# Mutating a nanobody against an antibiotic biosynthesis monooxygenase

An arginine projects from a helix of the target, an antibiotic biosynthesis monooxygenase from Actinomycetes, offering a binder both a positive charge and a long stem to pack against. The starting design, a 117-residue nanobody, approached it with its CDR2 loop.

Target sequence: MSVIRARAVNQGRSADWAEAKATAGQMVDLARDFDGVHYYEMYVDEAEHRLVNLAEYADEAAWRAWIQANRPLGSQLMTTVDVIAMEVYGELSPELRASIMSYTAATTYPRLAG

Starting nanobody: QVQLAESGGGLVQPGGSLRLSCSASGGFGGFNEVGWYRQAPGKQRELVASIENYILPYTNYADSVKGRFTISRDNVEKRVYLEMNNLKPEDTAVYYCNAKRRKGDYWGQGTQVTVSS

Modelled complex:
């Protein structure tokens, strides 16, 4: 059992900004009732057109389930933003870690204890 | 305007390996799928492999290359790769990078791969 927490910074393009916000809002709505997602929050910087996602998942299986359920919205978001930073806290399988590291300039922090 | 540039083609003996690379001006943000197509003389352009722009991305491969070719995407390095192993004469073709947006495709100019003894 290993809770996973993630922070991602999404840089939107000016032409796509309204769509990026709308899509992110739909992702928050989807996550609200999704089993295994403890929280899924989006924060906005209107001046810089940035969306910051903070999320906590019960474990890697929950995060993978979320990734699959959110795939239509998540892939749509990716057409409107670039992920410019990501931190992930918790124990990750080699496959998921490799996917994250190729996805963005990410830093992963394994659990020290507990 | 997005410009795609391929590299890594060349002449190789049967059984050899090559790694193709595709770069996009400004990176691959905004594209939902990136892939490799190939065209041999006198043949139609065919899909070789494609990869989704998402975490744990779906991939797709032509049957003729499964187990021998691997597509990967590195958004940090702003590249998409095709690792080609156990190359055969029938893999000889011009290989094109393709990137798909909601409205339309972008294509590179192609890189020649020739598999010959």

All structures and binding effects described here were computed rather than measured. Residues are numbered sequentially along each chain, not by an antibody convention.

That arginine, Arg71, was initially surrounded by nanobody residues Glu52, Tyr54, Leu56 and Tyr58. CDR1 lay against target Met78 and Thr79, CDR3 reached target Glu19, and the framework met the target from Ser102 to Ala105. Each variant was compared with the reference, meaning the best design up to that point.

## G104D

Our calculations indicated that G104D favored complex formation with the target. Neither the glycine nor the aspartate at this CDR3 position made a lasting target contact. Nanobody Leu56 gained packing against target Ile67, but the contacts offered no clear explanation for the improvement. The mutation was carried forward.

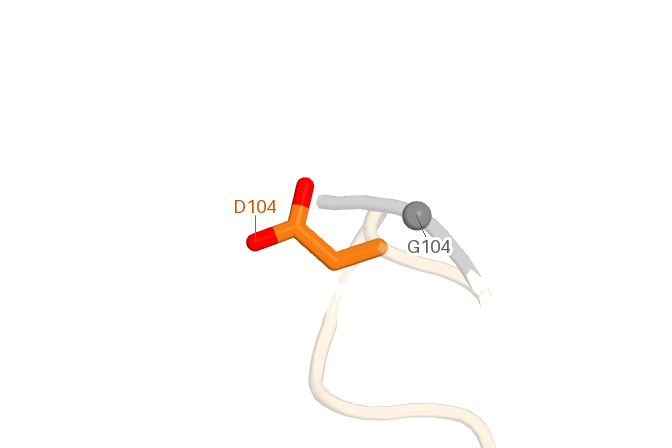
G104D, with the old residue in gray and the new in orange; target residues, blue in other close-ups, are too distant to be drawn. These views use one predicted model apiece and draw its polar contacts as dashes; the text follows the consensus of the predictions, so the two can differ.

## N32W

Incorporating N32W was predicted to leave affinity about the same. In CDR1, Asn32 had rested against target Thr79, and the larger tryptophan reached Met78 as well. The nanobody shifted: its Ile55 gained target Trp63 and Met86, while its Tyr54 exchanged target Ile67 and Arg71 for Met78. These gains and losses may have canceled out, and the reference was unchanged.

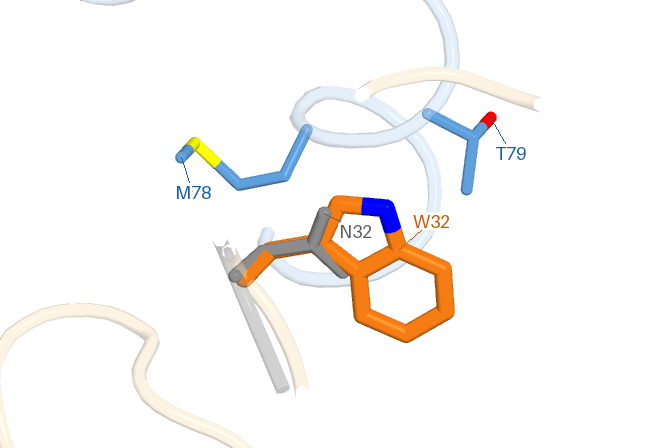
N32W beside target Met78 and Thr79, with the old binder laid onto the new pose.

## Y58D

Predicted affinity improved with Y58D. In CDR2, Tyr58 had hydrogen-bonded to target Gln68 and packed against Arg71. Aspartate instead formed a salt bridge with that arginine, and nanobody Ile55 gained contact with target Trp63 and Met86. A complementary charge was probably worth more here than an aromatic surface. This variant, G104D/Y58D, became the reference.

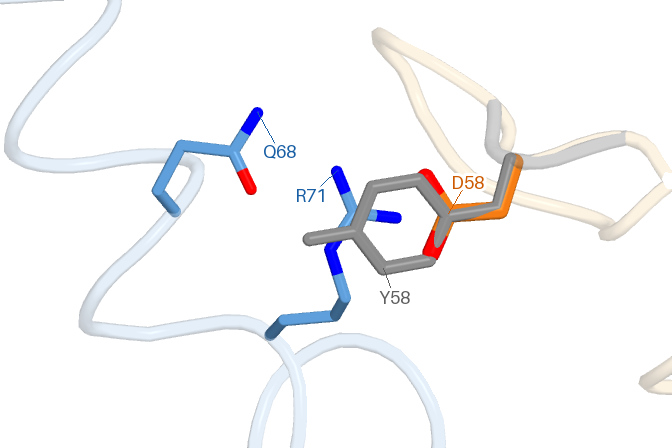
Y58D with target Gln68 and Arg71.

## Y54W

The modelled effect of Y54W on binding was strongly detrimental. Like the tyrosine, tryptophan hydrogen-bonded to the backbone of target Ile67 and lay against Ile67, Arg71 and Gly74, and it also reached Met78. However, nanobody Ile55 lost target Trp63 and Met86, and nanobody Glu52 lost a hydrogen bond to target Ser75. The bulkier ring seems to have gained contact at its neighbors' expense, and it was not kept.

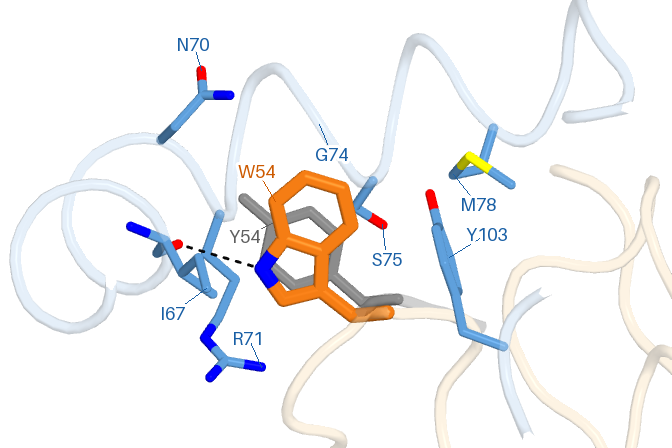
Y54W among target residues including Ile67, Arg71, Gly74 and Met78.

## N32W on the G104D/Y58D background

Our calculations indicated that N32W, made on the newer reference, disfavored complex formation. This time tryptophan touched only target Thr79, as asparagine had. Nanobody Glu52 lost its hydrogen bond to target Ser75, and nanobody Arg101 lost a salt bridge with target Asp16, although it also escaped the like charge of Arg13. A mutation that is neutral in one background can thus be costly in another. Asn32 stayed.

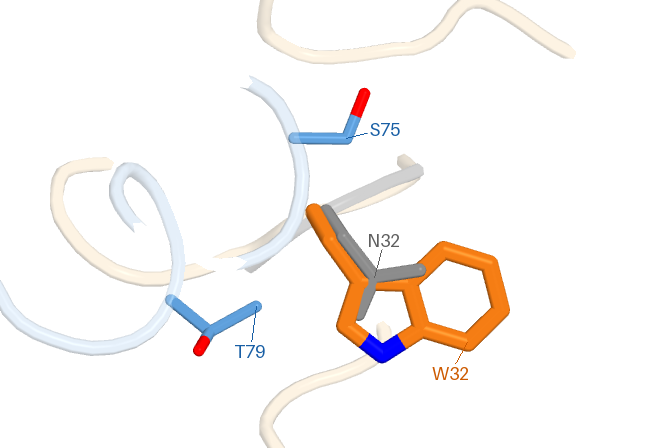
N32W with target Ser75 and Thr79.

## Y54L

Incorporating Y54L was expected to boost affinity. Leucine gave up the tyrosine's contacts with target Ile67 and Arg71 and settled against Gly74 and Ser75. In CDR1, Gly30 gained backbone hydrogen bonds to target Met78 and Val81, and Asn32 gained a hydrogen bond to Ser75. A compact aliphatic side chain plausibly let that loop sit more closely against the target. G104D/Y58D/Y54L became the reference.

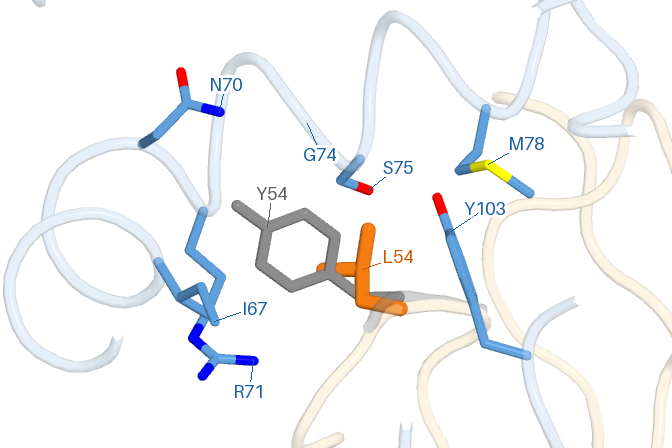
Y54L among target residues including Ile67, Arg71, Gly74 and Ser75.

## N53Y

Predicted affinity was severely compromised by N53Y. In CDR2, Asn53 had packed against target Met78, whereas the tyrosine made a backbone hydrogen bond to target Tyr103. The nanobody moved, breaking the hydrogen bonds made by its Gly30 and Asn32. The ring was probably too large for the space the asparagine had occupied, and the reference stood.

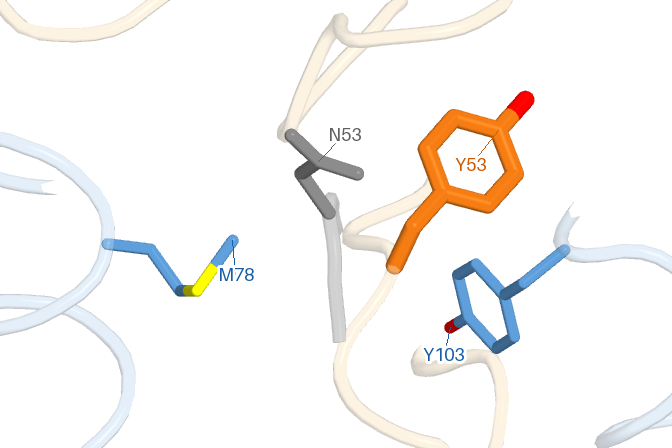
N53Y with target Met78 and Tyr103.

## I55T

The computed effect of I55T on binding was highly unfavorable. Nanobody Ile55 had nestled among target Ile67, Met86, Ile100 and Tyr103. Threonine touched only Met78, in a shifted pose that lacked the backbone bonds of nanobody Gly30. Threonine is branched like isoleucine but is smaller and polar, which likely made it a poor match for this hydrophobic cluster. Ile55 was retained.

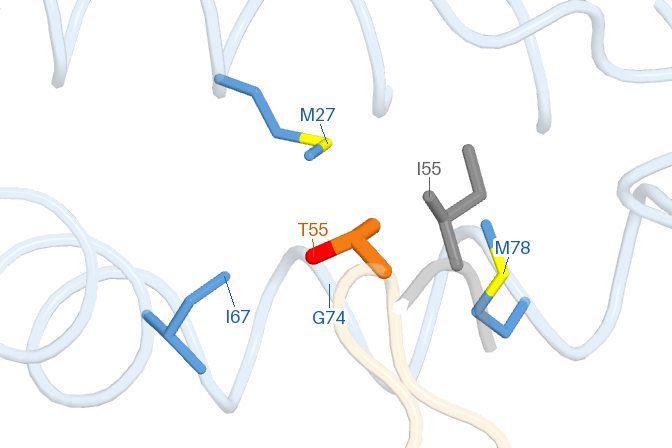
I55T with target Met27, Ile67, Gly74 and Met78, the old binder laid onto the new pose.

## G29S

Our calculations indicated that G29S disfavored complex formation. In CDR1, Gly29 had only grazed target Arg13, Val81 and Asp82. Serine added a hydrogen bond to Asp82, but those made by nanobody Gly30 and Asn32 disappeared. The loop may need glycine's conformational freedom to align its backbone with the target's, and the mutation was dropped.

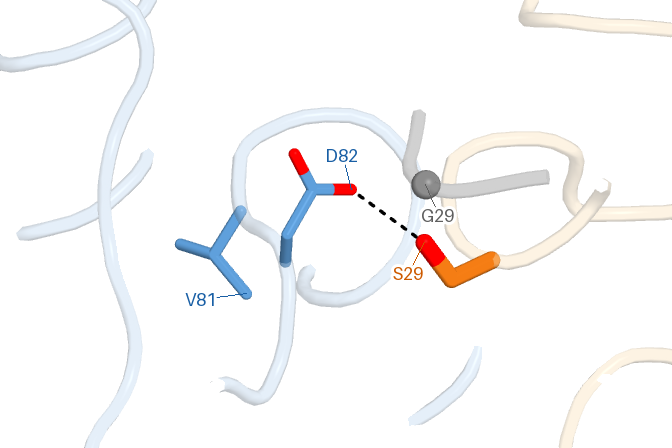
G29S with target Val81 and Asp82.

## G30H

Incorporating G30H was predicted to reduce affinity. Nanobody Gly30 had paired its backbone with those of target Met78 and Val81. Histidine instead lay against target Thr104 in an altered pose, and nanobody Asn32 left target Ser75 and Thr79 for Met78. Such close backbone pairing probably leaves little room for a large side chain. Gly30 remained.

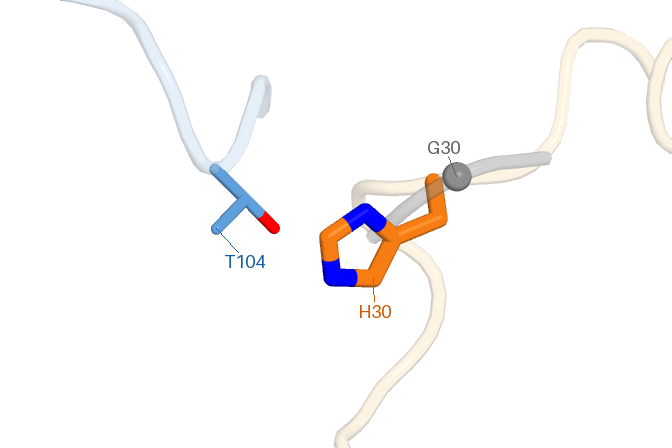
G30H with target Thr104, the old binder laid onto the new pose.

## N53G

Predicted affinity fell sharply with N53G. Glycine lost the asparagine's packing against target Met78 and scarcely reached Arg71. Although nanobody Leu54 picked up target Met78 and Tyr103, the CDR1 hydrogen bonds were lost. Taken with N53Y, this suggested that position 53 needs a side chain of moderate size. The reference was kept.

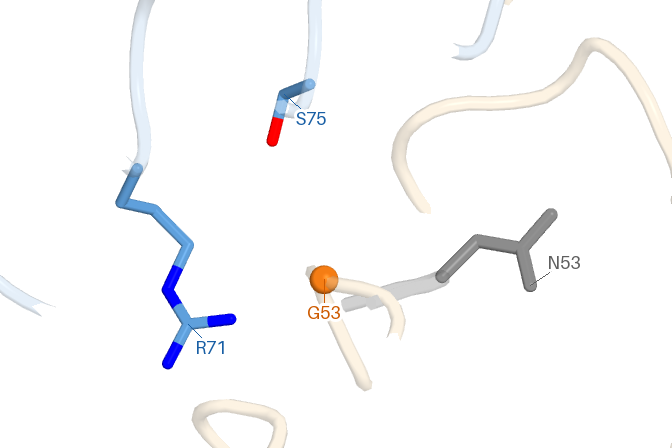
N53G with target Arg71 and Ser75, the old binder laid onto the new pose.

## L54F

The modelled effect of L54F on binding was detrimental. Phenylalanine left target Ser75 and lay against Ile67, Arg71 and Gly74, much as the original tyrosine had. Nanobody Gly30 lost its bond to target Val81, and nanobody Asn32 lost its hold on Ser75. All three aromatic residues therefore fared worse than leucine, suggesting that a ring here hinders the fit of other residues. Leu54 stayed.

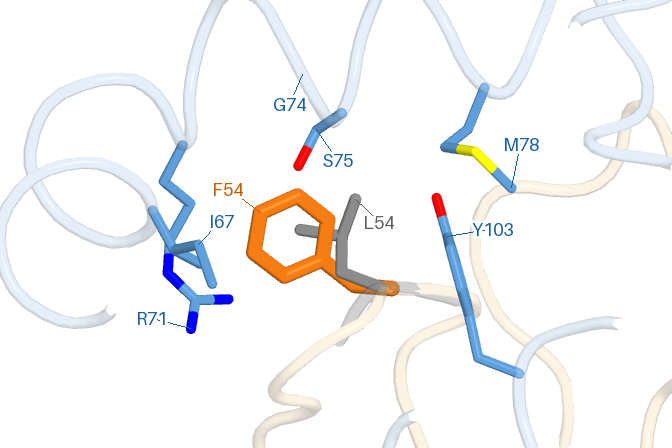
L54F among target residues including Ile67, Arg71, Gly74 and Ser75.

## E52Q

Our calculations indicated that E52Q strongly disfavored complex formation. In CDR2, Glu52 had packed against target Arg71 and formed a salt bridge with it. Glutamine hydrogen-bonded to target Ser75 instead, the pose shifted, and the CDR1 hydrogen bonds broke. Because the two side chains are nearly the same size, the missing charge was the likely cause. The variant was set aside.

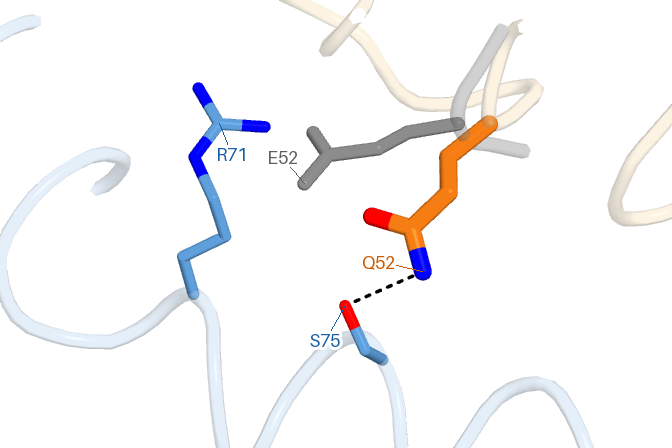
E52Q with target Arg71 and Ser75.

## L56G

Incorporating L56G was expected to reduce affinity greatly. Nanobody Leu56 had lain against target Arg64, Glu95, Leu96 and Ser99, while its backbone hydrogen-bonded to Arg71 and Ser99. The glycine variant could not be placed reliably, so its contacts are unknown. Removing the side chain presumably cost packing and loosened the loop. Leu56 was retained.

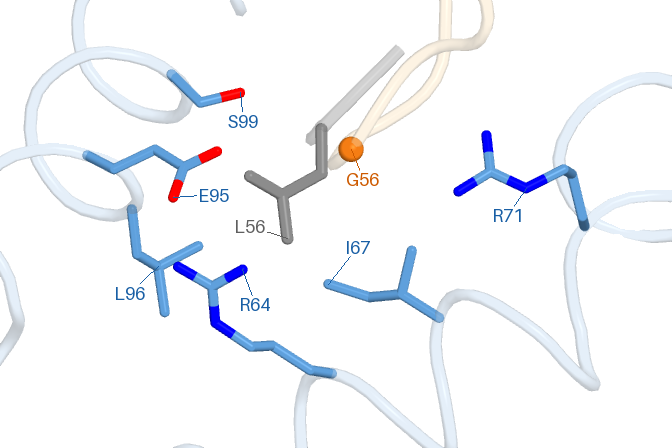
L56G laid onto the reference pose, among target residues including Arg64, Glu95, Leu96 and Ser99.

## E52V

Predicted affinity was badly compromised by E52V. Short and nonpolar, valine could not replace the salt bridge to target Arg71 and only brushed Ser75. The nanobody again shifted and lost its CDR1 hydrogen bonds. This supported the inference that the charge pair helps to orient the whole binder, and the reference stood.

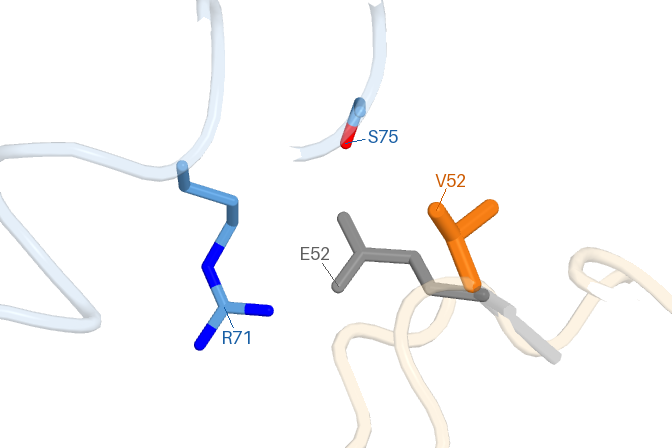
E52V with target Arg71 and Ser75.

## E52K

The computed effect of E52K on binding was strongly detrimental. No dependable arrangement of the complex emerged. Lysine put a positive charge where glutamate had paired with target Arg71, so repulsion may have compounded the loss of the salt bridge. Glu52 was kept.

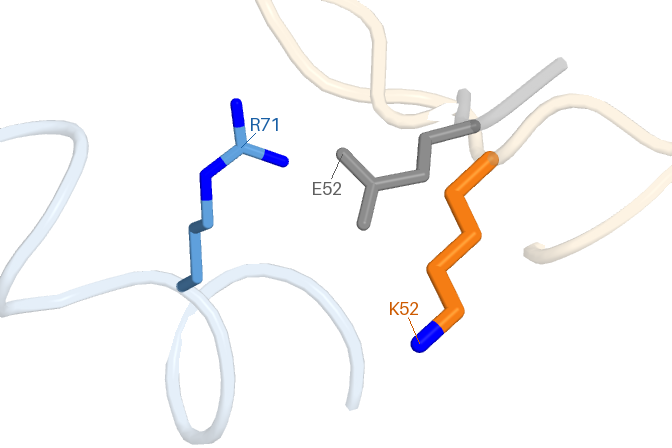
E52K with target Arg71.

## The final design and what the target wants

The best design was Y54L/Y58D/G104D. It was predicted to bind far better than the starting nanobody, and its interface was modelled with confidence.

Final nanobody: QVQLAESGGGLVQPGGSLRLSCSASGGFGGFNEVGWYRQAPGKQRELVASIENLILPDTNYADSVKGRFTISRDNVEKRVYLEMNNLKPEDTAVYYCNAKRRKDDYWGQGTQVTVSS

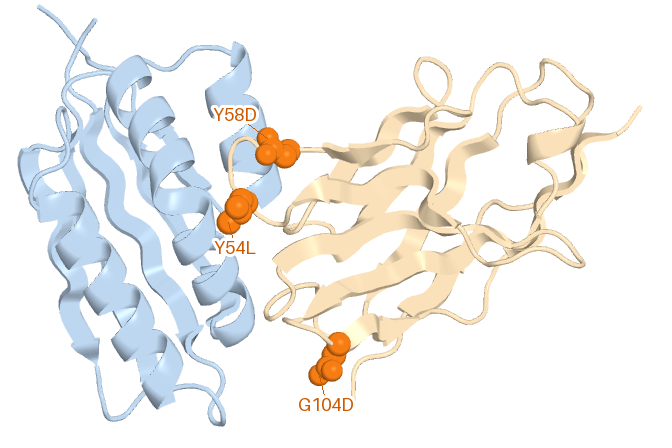
The final complex, with the target in pale blue, the nanobody in pale orange and the side chains changed by Y54L/Y58D/G104D as orange spheres.

The predictions favor a binder that meets target Arg71 with negative charge, supplied here by Glu52 and Asp58. Between these, CDR2 does best with a moderately sized Asn53 against target Met78 and a compact Leu54 against Gly74 and Ser75. It also needs hydrophobic side chains at positions 55 and 56, with isoleucine in the cluster around target Ile67 and Ile100, and leucine beside target Leu96.

In CDR1, the predictions favor Gly29, Gly30 and Asn32, which appear to allow backbone pairing with target Met78 and Val81 and a hydrogen bond to Ser75. In CDR3, Asp104 is preferred to glycine for reasons that remain unclear. Nanobody Arg102 pairs with target Asp16 and Glu19, and framework residues 73 to 76 meet target Ser102 to Thr104, but these positions were not tested.

The predictions argue against removing the charge at binder position 52, putting a ring or glycine at 53 or an aromatic residue at 54, shrinking 55 or 56, and adding bulk to CDR1. A new local contact was generally a poor trade when it displaced existing ones elsewhere in the interface.